Side-chain requirements of a minibinder against an AtuA-like ferredoxin-fold domain

An exposed β-sheet poses an awkward chemical problem, because a binder must cover its nonpolar patches while accommodating the polar and charged groups between them. The site considered here, on an AtuA-like ferredoxin-fold domain-containing protein, consisted mostly of strands, with a short helical segment alongside. All structures and binding changes below were computational predictions rather than experimental observations.

Target sequence: MSDVLLCDYAHARAGDKGNILSVAVFAYDPEHYAWLARELTVERVAGCLAHRRIGTVRRFELPNLSGLNFVVENALEGGVNASPGIDRHGKSLSYALLDLRLPAPS

Starting binder, 81 residues: DEEEELARKILRELVEQVKEYEEEGDEDVAKLVIKTILKAILEYMSIKVYIQLKALAKSEDEENLKAVYEILKEVEHEDHQ

In silico complex, binder last:
């Protein structure tokens, strides 16, 4: 009943090098940071990539930016028909995260 | 000044992340992470905050602050051409 889309509450930016992916996610409103940190867990991020043989997912809290940063190892390897030499995977993860439905902040 | 205080807190967070990854031997990961965060700041927050971060990082002689400052310069260079 009270699910919302992450994209309505946060912005995401991805970067990659080799098979490592970094995704920063900033809540638009600092008031929603606590909600973001509570709901956007490593488990949910790993779930977005369940179709791939990813390595470790790590999360870092950035409270002064009202945001989180995720590091995904082996993010650009594995999976059926992985795209070679393109940073399209980075865009896919940020889009997948932004399409997440989460319990509403309040 | 609220923007300066915020920039100082953010800089401390970035330095802590650099230290954590460097202690694990993942210097390339540290650079990627900091670069991604700095680009997000420039794109989706205030350029004033970005400029304050750069000034604070430049004014210090600590090794980790120098690393952050070099990444700040790389991000700025990429944005200007």
């Amino acid at each position: 009943m009270s699910d919302v889309l992450l994209c309505d509450y946060a912005h995401a930016r991805a970067g990659d090098k080799g098979n490592i992916l970094s995704v920063a996610v900033f809540a638009y409103d600092p008031e929603h940071y606590a909600w973001l940190a509570r709901e956007l867990t490593v488990e949910r991020v790993a779930g977005c990539l369940a179709h791939r043989r990813i390595g470790t997912v790590r999360r870092f809290e950035l409270p002064n930016l009202s945001g989180l940063n995720f590091v995904v190892e082996n993010a650009l390897e594995g999976g059926v028909n992985a795209s070679p030499g393109i940073d399209r995977h980075g865009k896919s993860l940020s889009y997948a995260l932004l399409d997440l439905r989460l319990p509403a902040p309040s | 000044d609220e923007e300066e205080e915020l920039a100082r807190k953010i800089l401390r967070e970035l330095v802590e992340q650099v230290k954590e990854y460097e202690e694990e031997g993942d210097e390339d990961v540290a650079k990627l992470v900091i670069k991604t965060i700095l680009k997000a700041i420039l794109e989706y927050m205030s350029i004033k905050v970005y400029i304050q971060l750069k000034a604070l990082a430049k004014s210090e002689d600590e090794e980790n602050l120098k690393a952050v400052y070099e990444i700040l310069k790389e991000v700025e260079h990429e944005d200007h051409q």

The binder initially met the target through two helices. The first lay against target F60, L62, N64 and L65, while the second crossed the strands bearing target H11, R13, S22 and F26. A script chose the mutations, and each trial was built on and compared with the incumbent, the best design up to that point. All mutations were in the binder.

In trial 1, E13->A, E20->D and E43->D were together predicted to diminish binding. In the first helix, binder E13 had hydrogen-bonded to target N64, including its backbone, whereas alanine offered only nonpolar contact with target L65. The shortened D20 no longer reached target F60, although D43 preserved the salt bridge to target R13. The lost hydrogen bonds and packing were plausible causes.

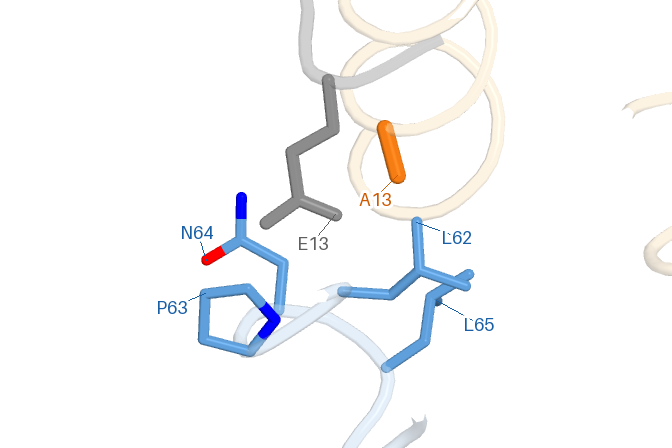
Binder E13->A beside target L62, P63, N64 and L65, with the old side chain in gray, the new one in orange and target residues in blue. In every panel, a dashed line is a polar contact in that particular model; the discussion ignores those that don't recur across predictions.

Trial 2 introduced Y21->K and E24->L late in the first helix and was predicted to leave binding essentially unchanged. Lysine rested against target F60 as tyrosine had, presumably through its methylene chain. Leucine gave up the salt bridge with target R58 and only grazed that residue, suggesting that the ion pair was dispensable. The starting design remained the incumbent.

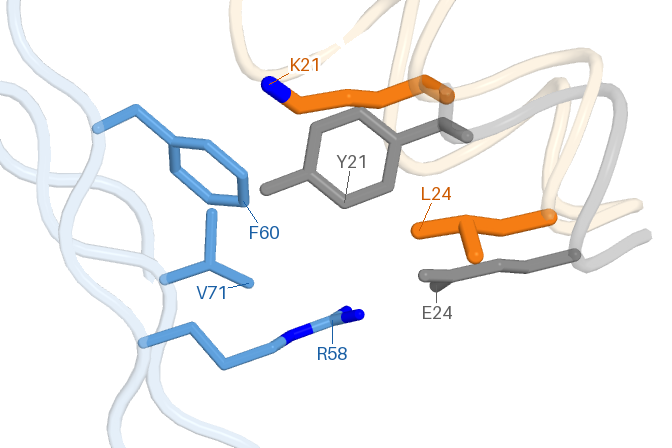
Binder Y21->K and E24->L with target R58, F60 and V71.

The mutations of trial 3, V29->W, V33->S and Y44->L in the second helix, were predicted to be harmless but of no benefit. Tryptophan kept valine's contacts, reached target R58 and F60, and hydrogen-bonded to target E73. Position 33 stayed marginal, while L44 exchanged a hydrogen bond to target H11 for packing against target F26 and Y28. Gains and losses may have cancelled, and nothing was retained.

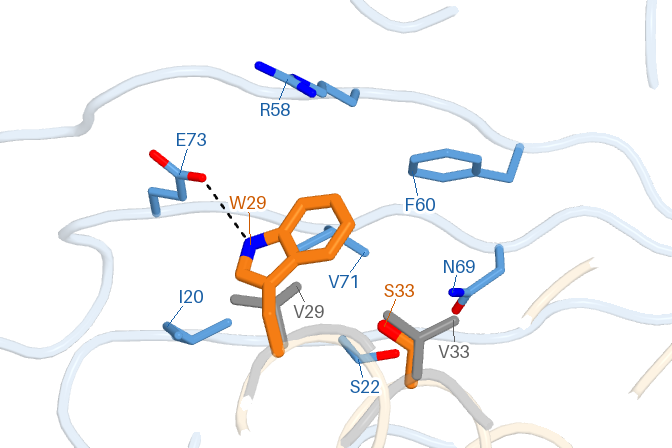
Binder V29->W and V33->S among target I20, S22, R58, F60, V71 and E73.

Trial 4 combined Q17->M, L32->V and I37->Y and was expected to reduce affinity sharply. Binder Q17 had touched target F60, L32 had covered the region around target K17, and I37 had sat against target L62 and N69. The mutant could not be placed reliably, so its contacts offered no explanation. Crowding by the bulkier tyrosine was one possibility.

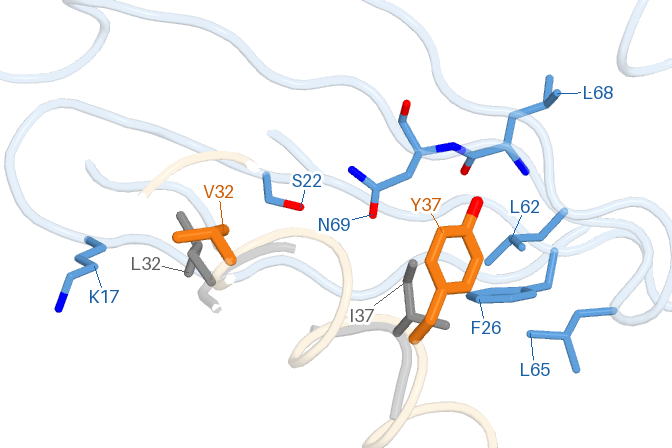
Binder L32->V and I37->Y with target K17, S22, F26, L62 and N69.

In trial 5, I10->V, T36->Q and K39->V were predicted to be harmful. Binder V10 still met target L65, and V39 removed a positive charge from beside target R13, ordinarily a favorable change. In the middle of the second helix, however, Q36 lost threonine's contacts with target R13 and S22 and lay against target A14 and G15. A long polar side chain may have fitted poorly so close to the sheet.

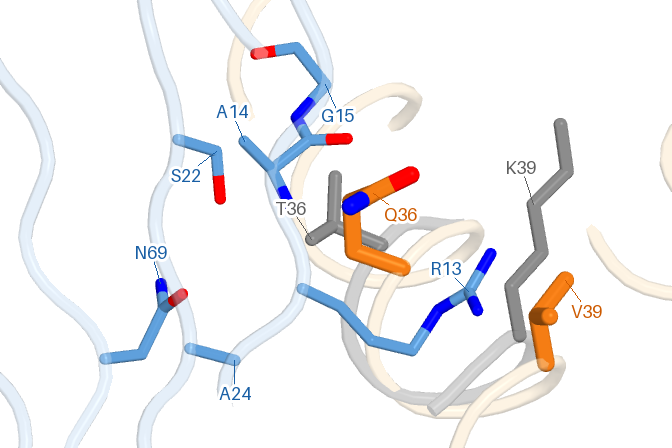
Binder T36->Q and K39->V near target R13, A14, G15 and S22.

E13->R and A40->V, paired in trial 6, were expected to reduce affinity. Arginine found the backbone of target E61 but abandoned glutamate's hydrogen bonds to target N64. Valine touched target R13 and F26, just as alanine had. Position 13 was therefore the likelier cause, since arginine's side chain donates hydrogen bonds and cannot stand in for an accepting carboxylate.

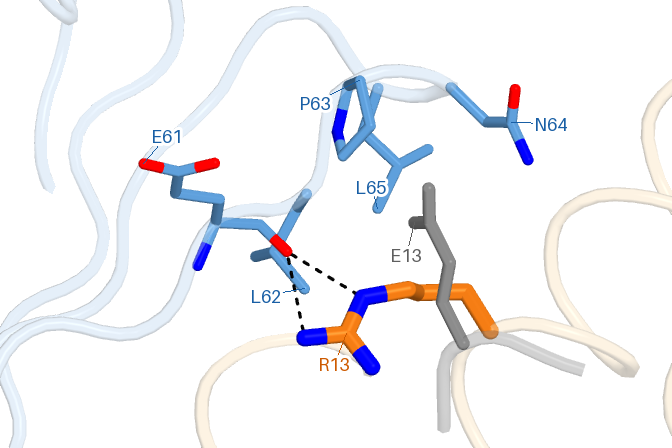
Binder E13->R alongside target E61 through L65.

Trial 7 made E20->G, E24->V and L32->I, a set predicted to diminish binding. Neither G20 nor V24 maintained contact with the target, where the glutamates had engaged target F60 and R58, respectively. Isoleucine kept target K17 and I20 but covered less of the surrounding strands than leucine. Glycine may also have destabilized the first helix.

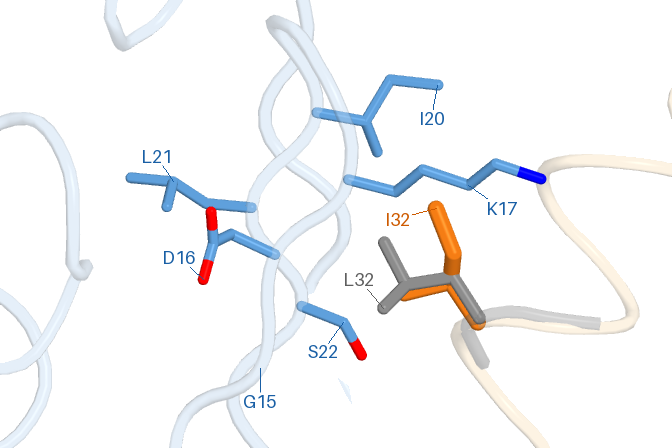
Binder L32->I with target G15, D16, K17, I20 and S22.

For trial 8, V29->M and T36->I were predicted to be harmful. Methionine added target E73 to the existing contacts with target I20 and V71. Isoleucine stayed on target R13 and S22 while trading target A14 for G15. These modest differences did not explain the result, although removal of the threonine hydroxyl near target S22 may have mattered.

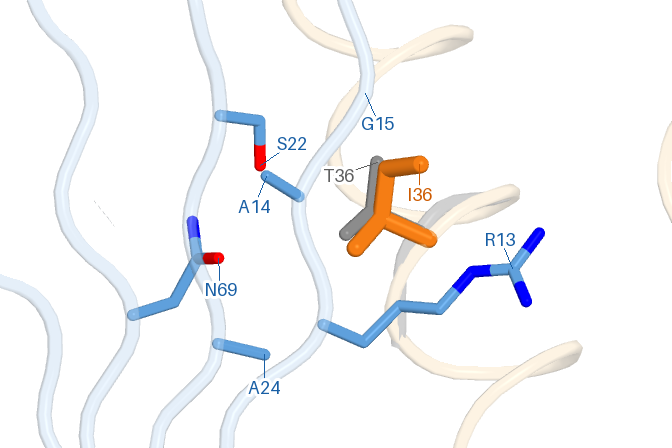
Binder T36->I facing target R13, A14, G15 and S22.

Trial 9 brought together E24->L, G25->Y and L32->S and was predicted to boost binding. In the loop between the binder's helices, glycine had made no lasting contact, whereas tyrosine lay against target V71 and hydrogen-bonded to target E73. Binder L24 replaced its salt bridge with packing against target R58 and F60, and S32 retained only target K17 from leucine's broad footprint. Because E24->L had appeared in the neutral trial 2, the new loop contact seemed the likeliest source of the gain, though it was not tested alone. This triple mutant became the incumbent.

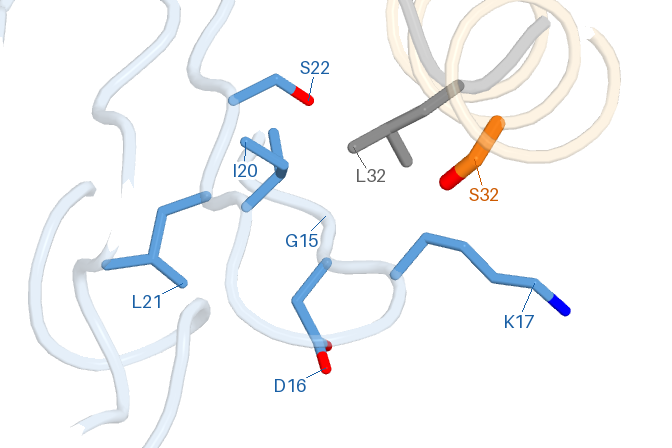
Binder L32->S beside target G15, D16, K17, I20 and S22.

In trial 10, K9->Q, E20->Y and V33->H were expected to reduce affinity greatly. Glutamine still touched target N64. Tyrosine reached beyond target F60 to R58 and E73, but binder Y21 and L24 lost their respective contacts with target F60 and R58. Histidine hydrogen-bonded to target S22 while giving up valine's contact with target V71. The new rings may have disrupted better packing than they supplied.

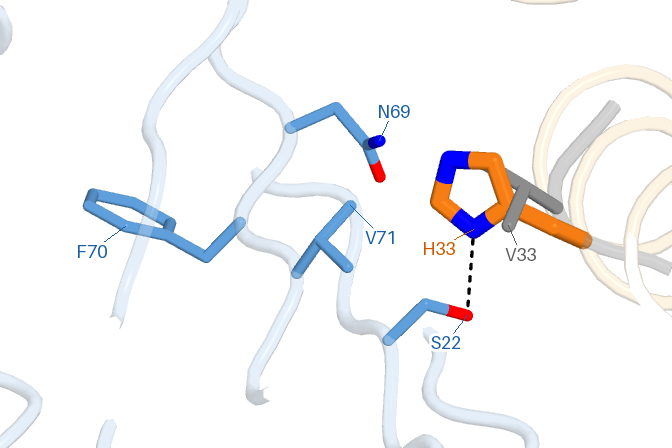
Binder V33->H with target S22, N69, F70 and V71.

Trial 11, comprising E13->L and S32->V, was predicted to diminish binding. Leucine remained against target L62 but could not hydrogen-bond to target N64, echoing the earlier replacements of this glutamate. Valine touched target D16 as well as K17. The missing carboxylate offered the simplest explanation, although a β-branched residue at position 32 may also have suited the helix poorly.

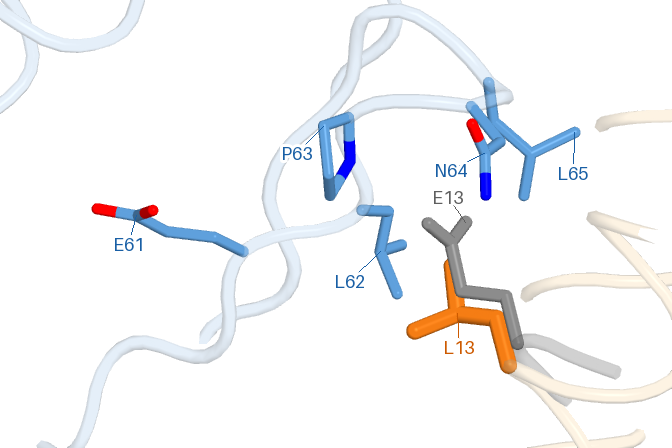
Binder E13->L next to target E61 through L65.

A40->L and I41->F, neighbors in the second helix, were introduced in trial 12 and were expected to enhance affinity. Alanine had reached only target R13 and F26, while leucine also spread over target H11, A12 and A24. Phenylalanine kept isoleucine's contact with target L65 but not that with F26. Fuller coverage of the sheet by L40 probably contributed, though the two effects were not separated. Both mutations passed into the incumbent.

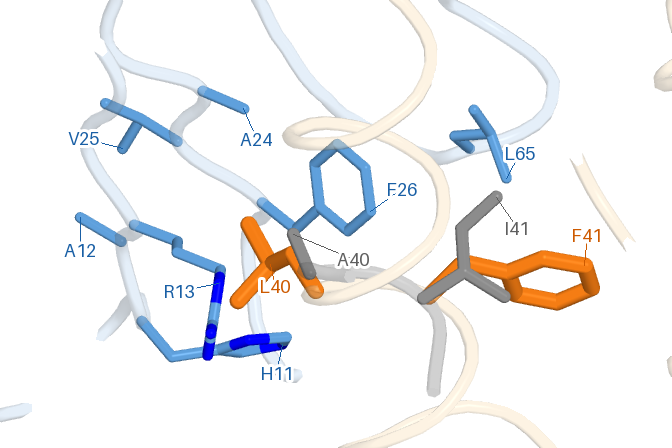
Binder A40->L and I41->F with target H11, A12, R13, A24, F26 and L65.

In trial 13, Y21->K, V33->I and Y44->S were predicted to be helpful. Lysine reproduced both the contact with target F60 and the hydrogen bond to target N69 that tyrosine made in the incumbent, and S44 still touched target H11. Isoleucine extended from target S22 to V71, plausibly tightening the nonpolar fit. Nearby, binder T36 gained a hydrogen bond to target S22, and L40 reached target V25. All three mutations were carried forward.

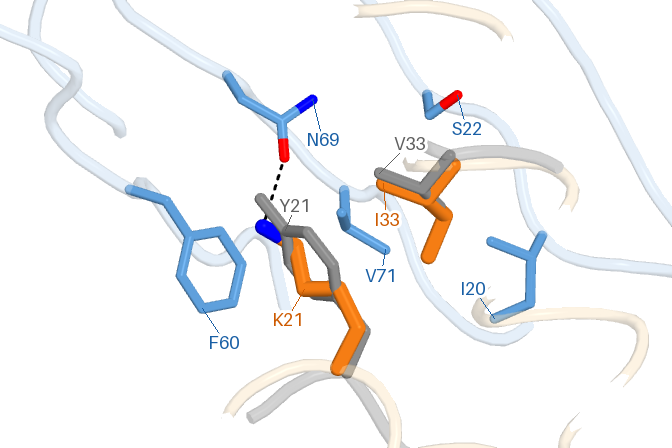
Binder Y21->K and V33->I among target I20, S22, F60, N69 and V71.

Trial 14 applied I10->W, Q17->V and I37->F and was predicted to be severely harmful. In the incumbent, I10 had met target N64 and L65, while Q17 and I37 both leaned on target L62. No dependable bound arrangement emerged for the mutant, leaving the cause uncertain. As in trial 4, an aromatic ring at position 37 may have been too large, as may the tryptophan here.

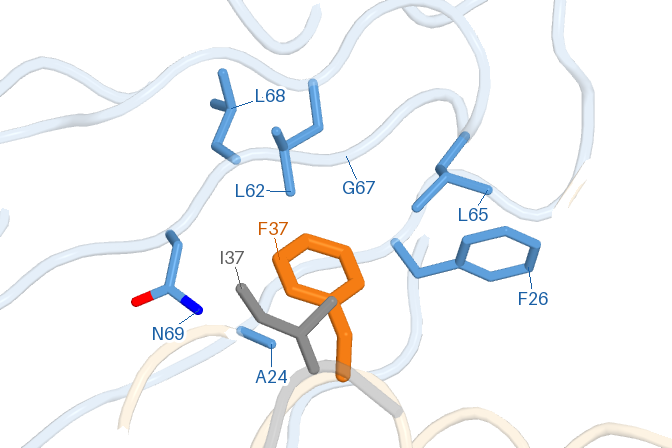
Binder I37->F near target A24, F26, L62, L65 and N69.

With Y25->E, I37->W and K39->R, trial 15 was predicted to diminish binding substantially. Glutamate lost the loop's hold on target V71 and E73, and arginine preserved the like-charge pairing with target R13. Tryptophan reached target A24, F26 and L65 and hydrogen-bonded to target N69, but the binder shifted and its E13 lost the backbone of target N64. The indole may have acted as a wedge, gaining local contacts at the expense of the overall fit.

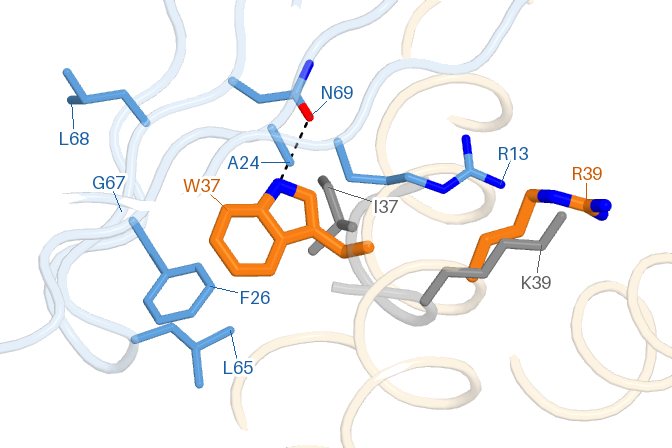
Binder I37->W and K39->R with target R13, A24, F26, L65 and N69.

In trial 16, K9->Y, E13->R and T36->M were expected to reduce affinity markedly. They replaced the binder's K9 and E13, which both engaged target N64, and the threonine that hydrogen-bonded to target S22. The modelled complex was too uncertain for new contacts to be assigned, but the outcome agreed with earlier trials that altered positions 13 and 36.

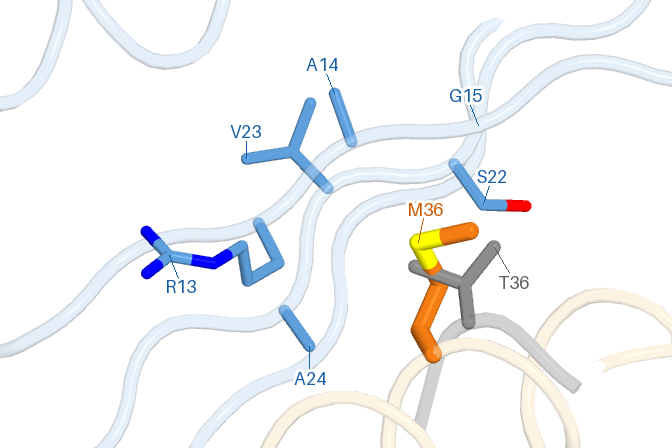
Binder T36->M beside target R13, A14, G15, S22 and A24.

The best design overall was that of trial 13, which carried Y21->K, E24->L, G25->Y, L32->S, V33->I, A40->L, I41->F and Y44->S. It was predicted to bind far better than the starting design, and its interface was modelled with confidence.

Final binder: DEEEELARKILRELVEQVKEKEELYDEDVAKSIIKTILKLFLESMSIKVYIQLKALAKSEDEENLKAVYEILKEVEHEDHQ

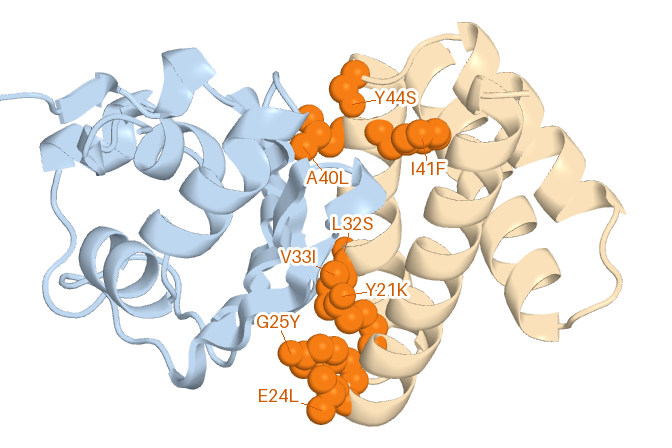
The final complex, with the target in pale blue, the binder in pale orange and side chains that differ from the start as orange spheres.

Because mutations were always made in groups, the preferences of single positions remained inferences. The predictions favored a binder with aliphatic side chains over the sheet: isoleucine at 33 against target S22 and V71, isoleucine at 37 against target L62 and N69, and leucine at 40 across target R13, A24 and F26. Around these they favored specific polar partners, namely glutamate at 13 for target N64, threonine at 36 for target S22, and a loop tyrosine at 25 for target V71 and E73. Binder E20, K21 and L24 covered target F60, while I10 and F41 covered target L65. Binder positions 21 and 44 tolerated quite different side chains, serine sufficed at 32, and the salt bridge to target R58 appeared unnecessary.

The predictions disfavored every design that replaced binder E13, E20 or T36, or placed a β-branched residue at 32. Histidine at 33 accompanied a large predicted loss of binding, as did each aromatic residue tried at 37, where the target appeared to need a compact aliphatic side chain.